# A minibinder against an actinomycete SWIM-type domain

The surface covered by this binder had a mixed character. A helical stretch of the target and its adjoining loop presented acidic side chains beside aromatic and aliphatic ones. Next to them lay a cysteine-rich loop and another loop bearing an asparagine and an arginine. The target was a SWIM-type domain-containing protein from Actinomycetes, possibly just one domain of it, and the minibinder was 64 residues long.

Target sequence: MNTITFRPYLLAVEWGPGEWPVLDIAIDGVPLLDRVRELELPYARAEELERADEFTDYPPGTLTAELAGNYMPLTSTYGWPSRHLLGEPTDLPHGADEGETMLLQCTCGIPDCWALLAKVAVTRHVVTWSGFRNSNRGWDLGALGPFEFSRSQYERALRTGPRRRRGRRSTEPGAG

Starting binder: MKKELTKKDKSILSQLNFVRKKEGSNEILLRKVVKLFIREDLEKLEEKGFIEIIQKGKKRYIRL

Folding the sequences together gives this model.
């Protein structure tokens, strides 16, 4: 069984005002974004070389950095339990297939830009993440998963973020 | 005569129109939309006559 953690934080973005609540997702202690970037780097480098004539004002390596692993975690503002992380249907970006879940979204602020998609299967005892892909590229991410989580650990991880503290209360004596 | 638009083509054009309206220009800097599309996607739309790819110095643009 794999172990998952969700660490909420606030992210400032250049294309909009304010800060966005996002989740730092880690599997077996490794950030999901780092895992995805590692697999995407060869494809991003190849794309930079293939499109060099289109981006002559870019220093070498710039397009690679903008492509590989360039996602932000989806906000989990849908309440407890988080619907999309429990395999419930949600609105999907263009390019997603039926039965897919958007785990990460684009950083660019354009609606329906690319996403990291996966199949999230929930049984009584197990949650499985599999079939990872970028919605806009044919990059082979097959080495990323599958991941299998105990359902109890998975749901406990979702509850321990600041947004889920309503399920835990301290008994407070009347201090006057 | 207009070529048949695929579902993907319609989505691309919708996303380009969103950027055009947000930026207030009929010419969209290609690097701003690099994650939305691959080269083939745009070449197909240009062949169908829905967009034009324009080079201005070192910068490349999409004109709607």
């Amino acid at each position: 069984m794999n172990t998952i953690t969700f660490r909420p934080y606030l992210l400032a973005v250049e294309w909009g005002p304010g800060e966005w609540p996002v989740l730092d997702i880690a599997i077996d202690g490794v950030p999901l974004l780092d895992r995805v970037r590692e697999l995407e780097l060869p494809y991003a480098r190849a794309e930079e070389l293939e499109r060099a004539d289109e981006f002559t004002d870019y220093p070498p390596g710039t397009l690679t950095a903008e492509l590989a692993g360039n996602y932000m975690p989806l906000t989990s503002t849908y309440g407890w339990p988080s619907r999309h992380l429990l395999g419930e249907p949600t609105d999907l970006p263009h390019g997603a297939d039926e039965g897919e879940t958007m785990l990460l979204q684009c950083t660019c602020g354009i609606p329906d830009c690319w996403a990291l998609l996966a199949k999230v299967a929930v049984t009584r005892h197990v949650v499985t993440w599999s079939g990872f892909r970028n919605s806009n590229r044919g990059w082979d991410l097959g080495a990323l998963g599958p991941f299998e989580f105990s359902r109890s650990q998975y749901e406990r991880a979702l509850r321990t973020g600041p947004r889920r503290r309503r399920g835990r209360r301290s008994t407070e004596p009347g201090a006057g | 005569m207009k070529k048949e638009l695929t579902k993907k083509d319609k989505s691309i054009l919708s996303q380009l129109n969103f950027v055009r309206k947000k930026e207030g220009s009929n010419e969209i800097l290609l690097r701003k939309v690099v994650k939305l599309f691959i080269r083939e996607d745009l070449e197909k739309l240009e062949e169908k006559g829905f967009i034009e790819i324009i080079q201005k110095g070192k910068k490349r643009y999409i004109r709607l």

All structures and binding changes here were computed by a predictive model, and none was measured. Each mutant carried substitutions in the binder and was compared with the current lead, initially the starting design.

## 1. p.Arg39Met

Binding under p.Arg39Met was predicted to be severely impaired. Arg39, in the binder's third helix, had formed salt bridges with target Asp53 and Glu54 and a hydrogen bond to the Glu50 backbone. Methionine only grazed Glu54, and binder Leu30 and Arg60 also lost contacts. An uncharged side chain was probably a poor partner for this cluster of carboxylates, and the starting design remained the lead.

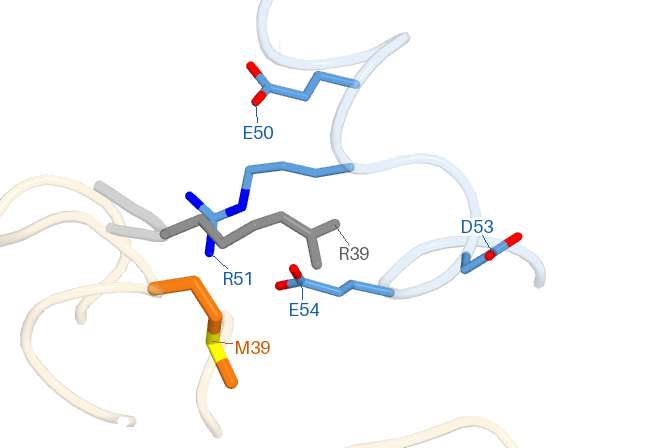
The p.Arg39Met site with target Glu50, Arg51, Asp53 and Glu54, showing the old side chain in gray, the new one in orange and target residues in blue. The close-ups each come from a single predicted structure, whose polar contacts are dashed; only those that persist from model to model count as bonds in the text.

## 2. p.Lys35Ser/p.Leu36Gln

The model flagged p.Lys35Ser/p.Leu36Gln as a possible affinity loss. From the binder's second helix, Lys35 had hydrogen-bonded to target Asn70 and Thr107 and lain against Cys106 and Trp114. Serine kept only the Trp114 contact and a backbone bond to target Arg137, whereas Gln36 preserved leucine's contacts. That pointed toward the shortened side chain at 35, although the pairing left the cause unresolved. Neither substitution was kept.

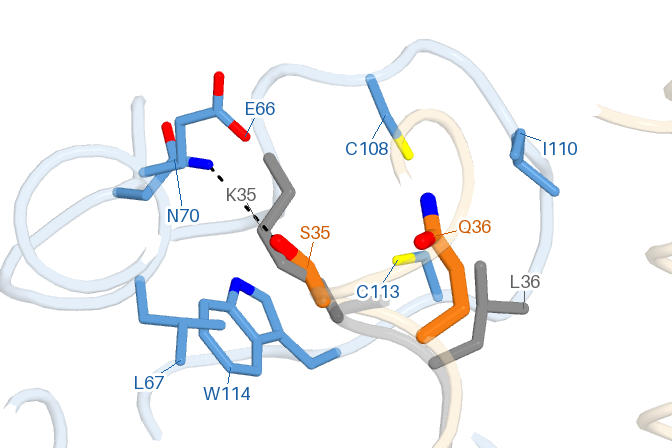
The p.Lys35Ser/p.Leu36Gln sites with target Asn70, Ile110, Cys113 and Trp114.

## 3. p.Val34Ile

The predicted affinity of p.Val34Ile roughly equalled that of the current lead. Both side chains rested against target Phe55, Leu63 and Leu67, with a backbone hydrogen bond to Arg137. Binder Lys35 lost its bond to target Asn70. The hydrophobic patch apparently had room for the extra carbon but offered no net reward, so valine stayed.

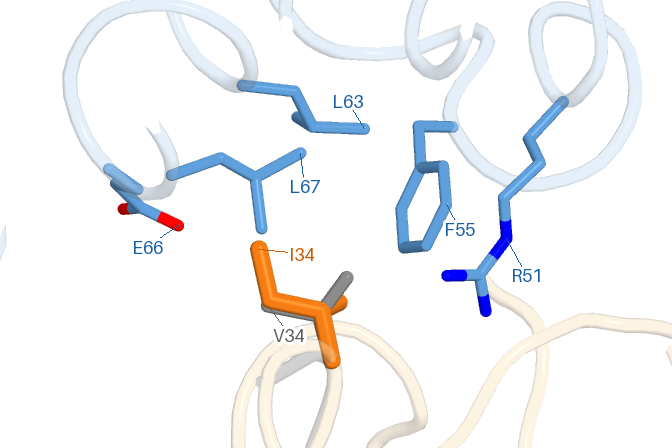
The p.Val34Ile site with target Phe55, Leu63 and Leu67.

## 4. p.Lys7Ile

Modelled binding was preserved under p.Lys7Ile. Lys7, in the binder's first helix, had leaned against target His94. Isoleucine made no consistent contact, and binder Ser11 lost touch with the histidine too. This edge of the interface seemed to contribute little, and the lead was unchanged.

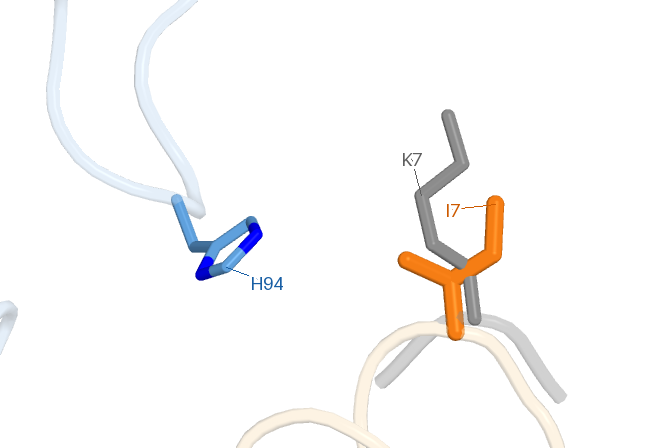
The p.Lys7Ile site with target His94.

## 5. p.Ser11Val/p.Lys35Arg

For p.Ser11Val/p.Lys35Arg, the prediction was a possible affinity gain, and this mutant became the current lead. Val11 touched target His94 as serine had. Arg35 retained lysine's packing against target Asn70, Cys106 and Trp114, its hydrogen bond to Thr107 and its backbone bond to Asn136, but lost the bonds to Asn70 and Arg137. A broad guanidinium group may have suited this partly aromatic pocket. The contacts did not explain the gain, however, and neither substitution could be credited alone.

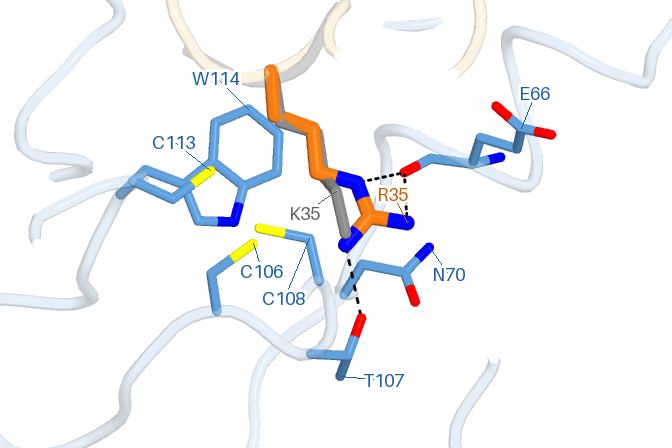
The p.Lys35Arg site with target Asn70, Cys106, Thr107 and Trp114.

## 6. p.Arg35Glu

The computed affinity of p.Arg35Glu trailed that of the current lead. Glutamate still touched target Cys106 and Trp114 and gained a hydrogen bond to Asn70 and a backbone bond to Arg137, but it lost arginine's bond to Thr107. It also put a negative charge near target Glu66. The pocket seemed to prefer a long, positive side chain, and arginine was retained.

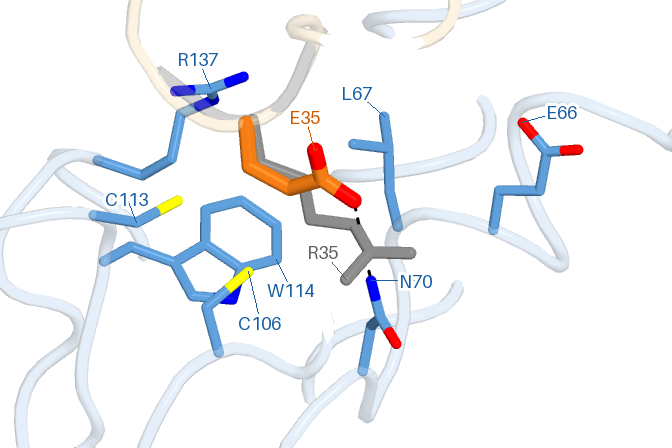
The p.Arg35Glu site with target Glu66, Asn70, Cys106, Trp114 and Arg137.

## 7. p.Lys58Arg

Binding under p.Lys58Arg was predicted to be essentially unchanged. Lys58, in a binder loop, lay against target Asp57 and bonded to Thr56 through its backbone. Arginine did the same and added a hydrogen bond to the Thr56 backbone. A peripheral bond like this may have gained little over bonding to water, and the substitution was not carried forward.

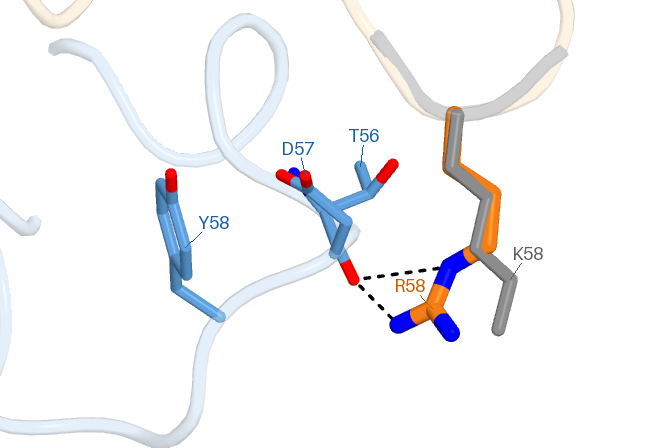
The p.Lys58Arg site with target Thr56, Asp57 and Tyr58.

## 8. p.Val11Asn/p.Leu36Val

The model marked p.Val11Asn/p.Leu36Val as probably neutral for affinity. Asn11 added a hydrogen bond to target His94. Val36 gave up leucine's contacts with target Ile110 and Cys113 while keeping the backbone bond to Asn136, and binder Val34 lost touch with target Leu67. Either these changes mattered little or they offset each other. The lead stood.

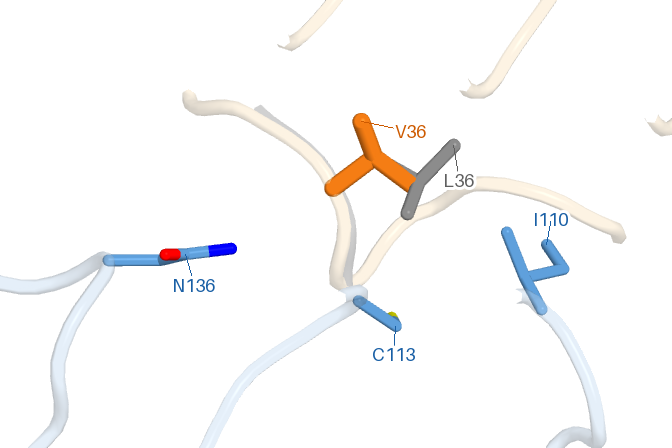
The p.Leu36Val site with target Ile110, Cys113 and Asn136.

## 9. p.Phe37Lys

The affinity expected from p.Phe37Lys fell below that of the current lead. Phe37, in the loop after the binder's second helix, had made a backbone hydrogen bond to target Arg137. Lysine lost that bond and brought its own positive charge up against the arginine. Repulsion was a plausible cause, evidently not offset by small contact changes at binder positions 34 and 35. Phenylalanine stayed.

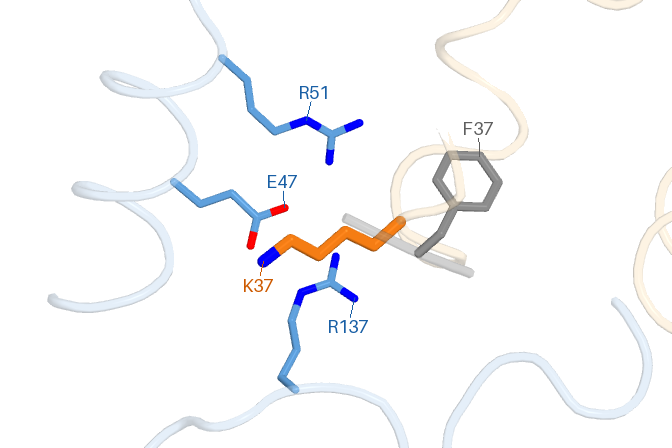
The p.Phe37Lys site with target Glu47, Arg51 and Arg137.

## 10. p.Phe18Asp/p.Arg35Asp

Predicted binding was greatly weakened under p.Phe18Asp/p.Arg35Asp. Phe18, in the binder's first helix, had covered target Ile110 and Pro111, whereas aspartate found no stable partner. Asp35 touched only target Cys113 and Trp114, losing the bonds to Thr107 and Asn136. The binder shifted, and its Gln15 lost a bond to the target Pro111 backbone. Short carboxylates probably suited neither site, but their shares of the loss could not be separated. Both were discarded.

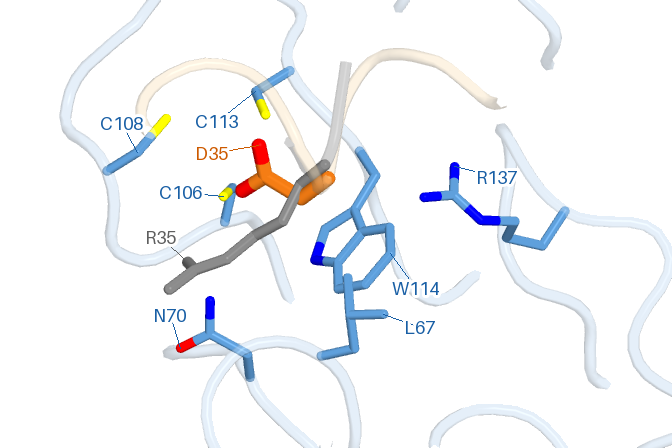
The p.Arg35Asp site with target Asn70, Cys106, Cys113 and Trp114.

## 11. p.Arg31Met

The model flagged a possible affinity gain for p.Arg31Met, which became the current lead. Arg31, in the binder's second helix, had lain against target Phe55 and Tyr58 and formed salt bridges with Asp57 and Glu66. Methionine surrendered the bridges, kept the aromatic contacts and settled against Leu63 and Glu66, while binder Val34 lost contact with target Leu67. A flexible, nonpolar side chain probably fitted this largely hydrophobic patch without the cost of stripping water from a charge.

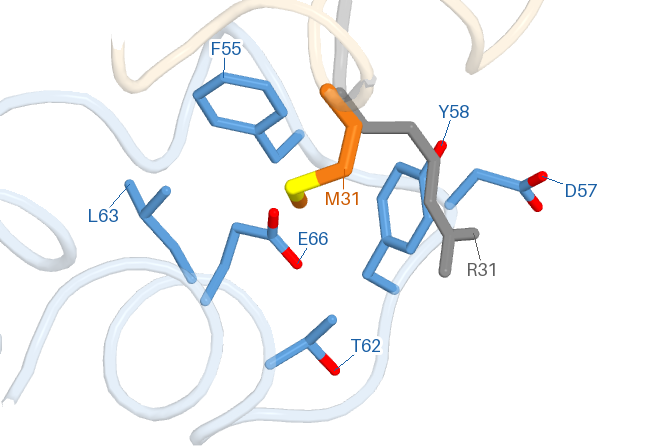
The p.Arg31Met site with target Phe55, Asp57, Tyr58, Leu63 and Glu66.

## 12. p.Gln15Asn/p.Lys22Arg

The computed affinity of p.Gln15Asn/p.Lys22Arg matched that of the current lead. In the binder's first helix, Gln15 had touched target Ile110 and bonded to the backbone of Pro111 and Asp112. The shorter asparagine lost the Pro111 bond but lay against Asp112. Lys22 had only brushed target Trp15, whereas arginine reached the Cys108 backbone. This reshuffling brought no net benefit and was not adopted.

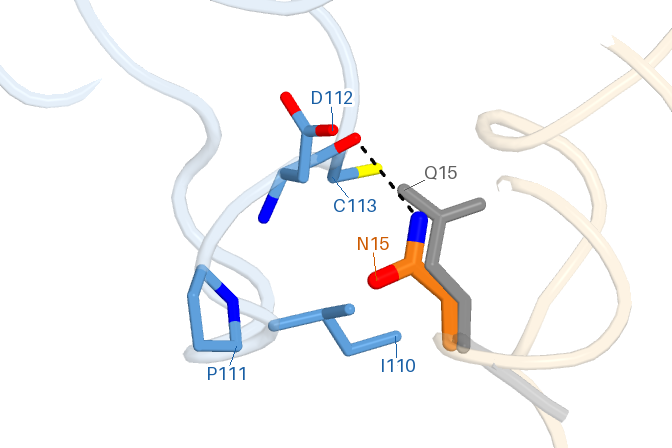
The p.Gln15Asn site with target Ile110, Pro111 and Asp112.

## 13. p.Lys59Arg

Binding was predicted to hold steady under p.Lys59Arg. Lys59, in the binder's third strand, rested against target Asp57, and arginine added a salt bridge to it. Ion pairs at the rim of an interface are often well screened by solvent, which may be why this one made no difference. Lysine was retained.

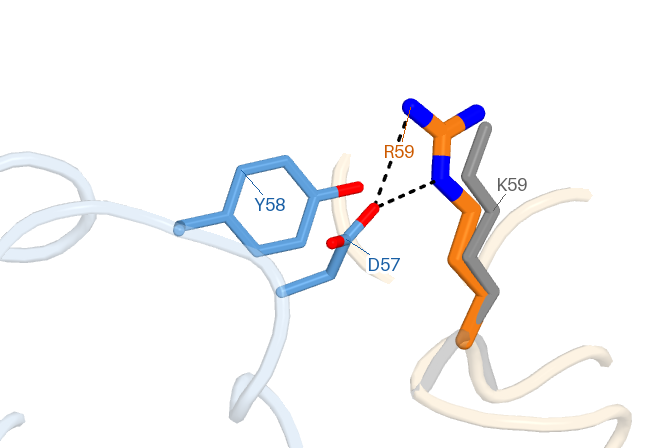
The p.Lys59Arg site with target Asp57 and Tyr58.

## 14. p.Lys22Arg/p.Lys59Arg

The call on p.Lys22Arg/p.Lys59Arg was little predicted change in affinity. Arg59 again bridged to target Asp57, while Arg22 only skimmed target Trp15 and the Cys108 to Ile110 stretch. Binder Arg60 lost its salt bridge with target Asp53. These peripheral changes left the current lead in place.

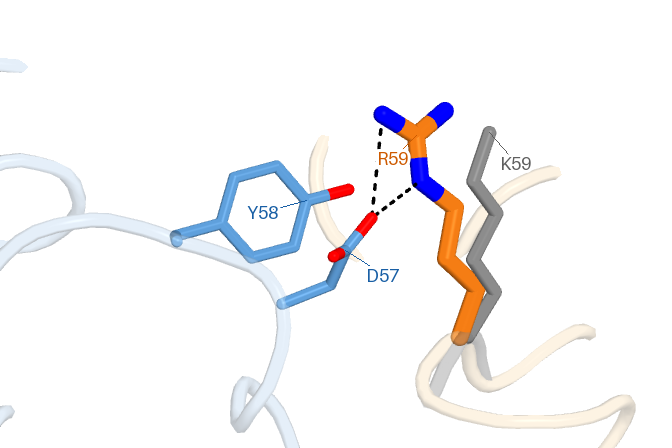
The p.Lys59Arg site of this double mutant with target Asp57 and Tyr58.

## 15. p.Lys59Asn

The modelled affinity of p.Lys59Asn was level with that of the current lead. Where lysine had rested against target Asp57, asparagine made only glancing contact with it and Tyr58. Since neither adding a salt bridge nor removing the charge had mattered, position 59 appeared permissive. The lead was kept.

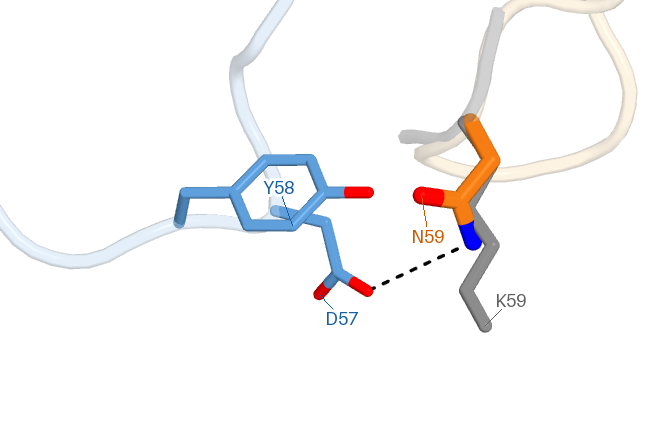
The p.Lys59Asn site with target Asp57 and Tyr58.

## 16. p.Lys8Arg/p.Arg39Lys

Predicted binding was maintained under p.Lys8Arg/p.Arg39Lys. Binder position 8 merely traded a faint contact with target His94 for one with Asn136. Lys39 kept the salt bridge to target Glu54 but lost the links to Glu50 and Asp53, and binder Arg60 also lost its Asp53 bridge. Set beside the earlier methionine result, this suggested that positive charge at 39 mattered more than arginine's full network. The lead did not change.

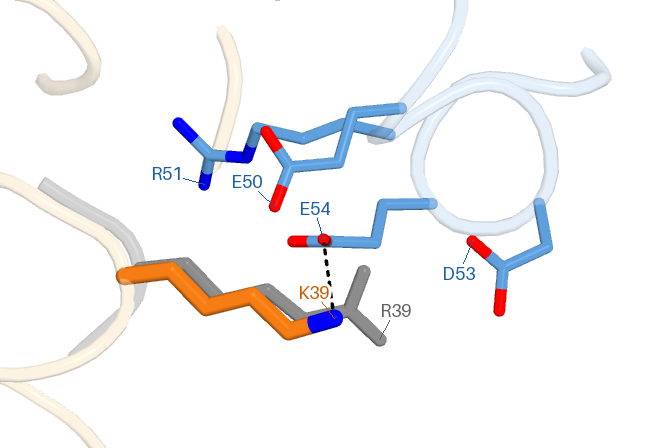
The p.Arg39Lys site with target Glu50, Asp53 and Glu54.

## 17. p.Lys22Arg

On its own, p.Lys22Arg registered as probably neutral for predicted affinity. Arginine replaced lysine's slight contact with target Trp15 by a hydrogen bond to the Cys108 backbone. Elsewhere, binder Arg39 lost its bond to target Glu50, and binder Arg60 its bridge to target Asp53. As in the double mutants, arginine here brought no evident advantage, and it was not kept.

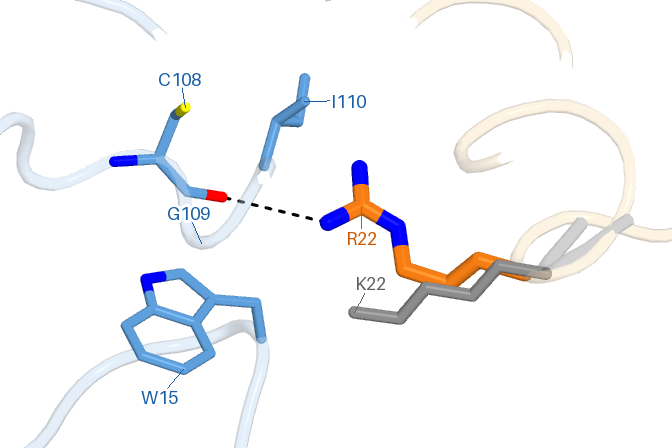
The p.Lys22Arg site with target Trp15, Cys108, Gly109 and Ile110.

## 18. p.Leu36Tyr

The predicted affinity of p.Leu36Tyr fell short of that of the current lead. Tyrosine still touched target Ile110 and Cys113, but the backbone bond to Asn136, which leucine, glutamine and valine had all made, disappeared. Binder Gln15 also lost its contacts with target Ile110 and Pro111. The ring was probably too bulky for the space beside this loop, and leucine stayed.

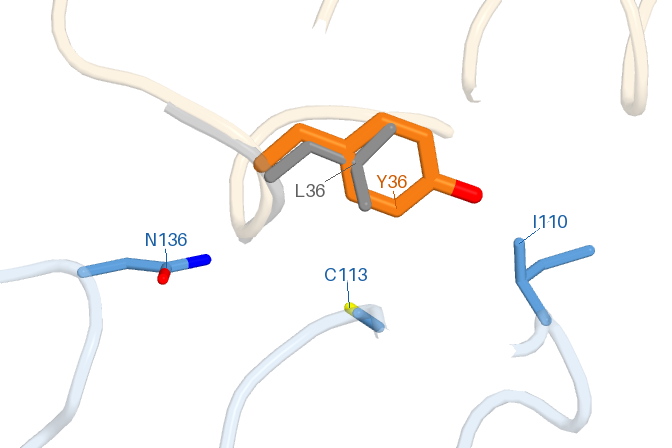
The p.Leu36Tyr site with target Ile110, Cys113 and Asn136.

## The best design

The best design carried p.Ser11Val/p.Arg31Met/p.Lys35Arg. It was predicted to bind far better than the starting design, with a confidently modelled interface. In this model, binder Arg35 also formed a salt bridge with target Glu66, formerly a partner of binder Arg31.

Final binder: MKKELTKKDKVILSQLNFVRKKEGSNEILLMKVVRLFIREDLEKLEEKGFIEIIQKGKKRYIRL

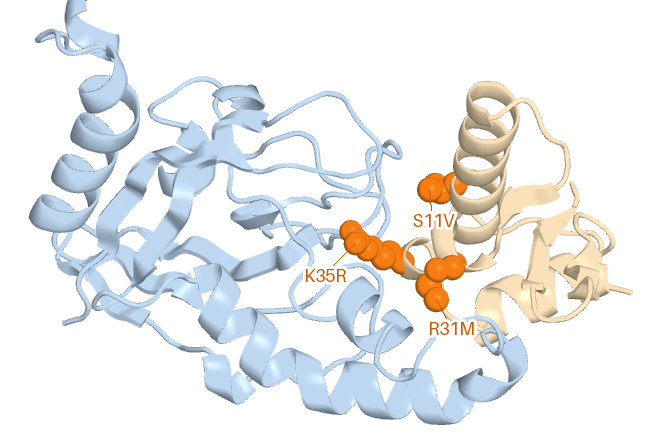
The whole final complex, with the target in pale blue, the binder in pale orange and the side chains that differ from the start as orange spheres.

## What this target wants from a binder

The predictions favored an interface carried by the binder's second helix and the residues just after it. Position 31 preferred methionine to arginine against target Phe55, Tyr58 and Leu63, with valine or isoleucine beside it at 34. Position 35 favored a long, basic side chain among target Glu66, Asn70, Thr107 and Trp114, though arginine's advantage over lysine was seen only together with Val11. Position 39 called for a positive charge facing target Asp53 and Glu54, and lysine appeared to serve as well as arginine.

A modest aliphatic residue suited position 36, leaving its backbone bonded to target Asn136. Phe18 seemed worth keeping over target Ile110 and Pro111, although it was never changed alone.

The models argued against acidic residues at 35, and probably short ones too, as well as tyrosine at 36, lysine at 37 beside target Arg137, and loss of the charge at 39. Extra polar contacts at rim positions 22, 58 and 59 brought no predicted gain. What the predictions favored was matching each central side chain to its own patch, nonpolar over the aromatic surface and positive at the acidic cluster.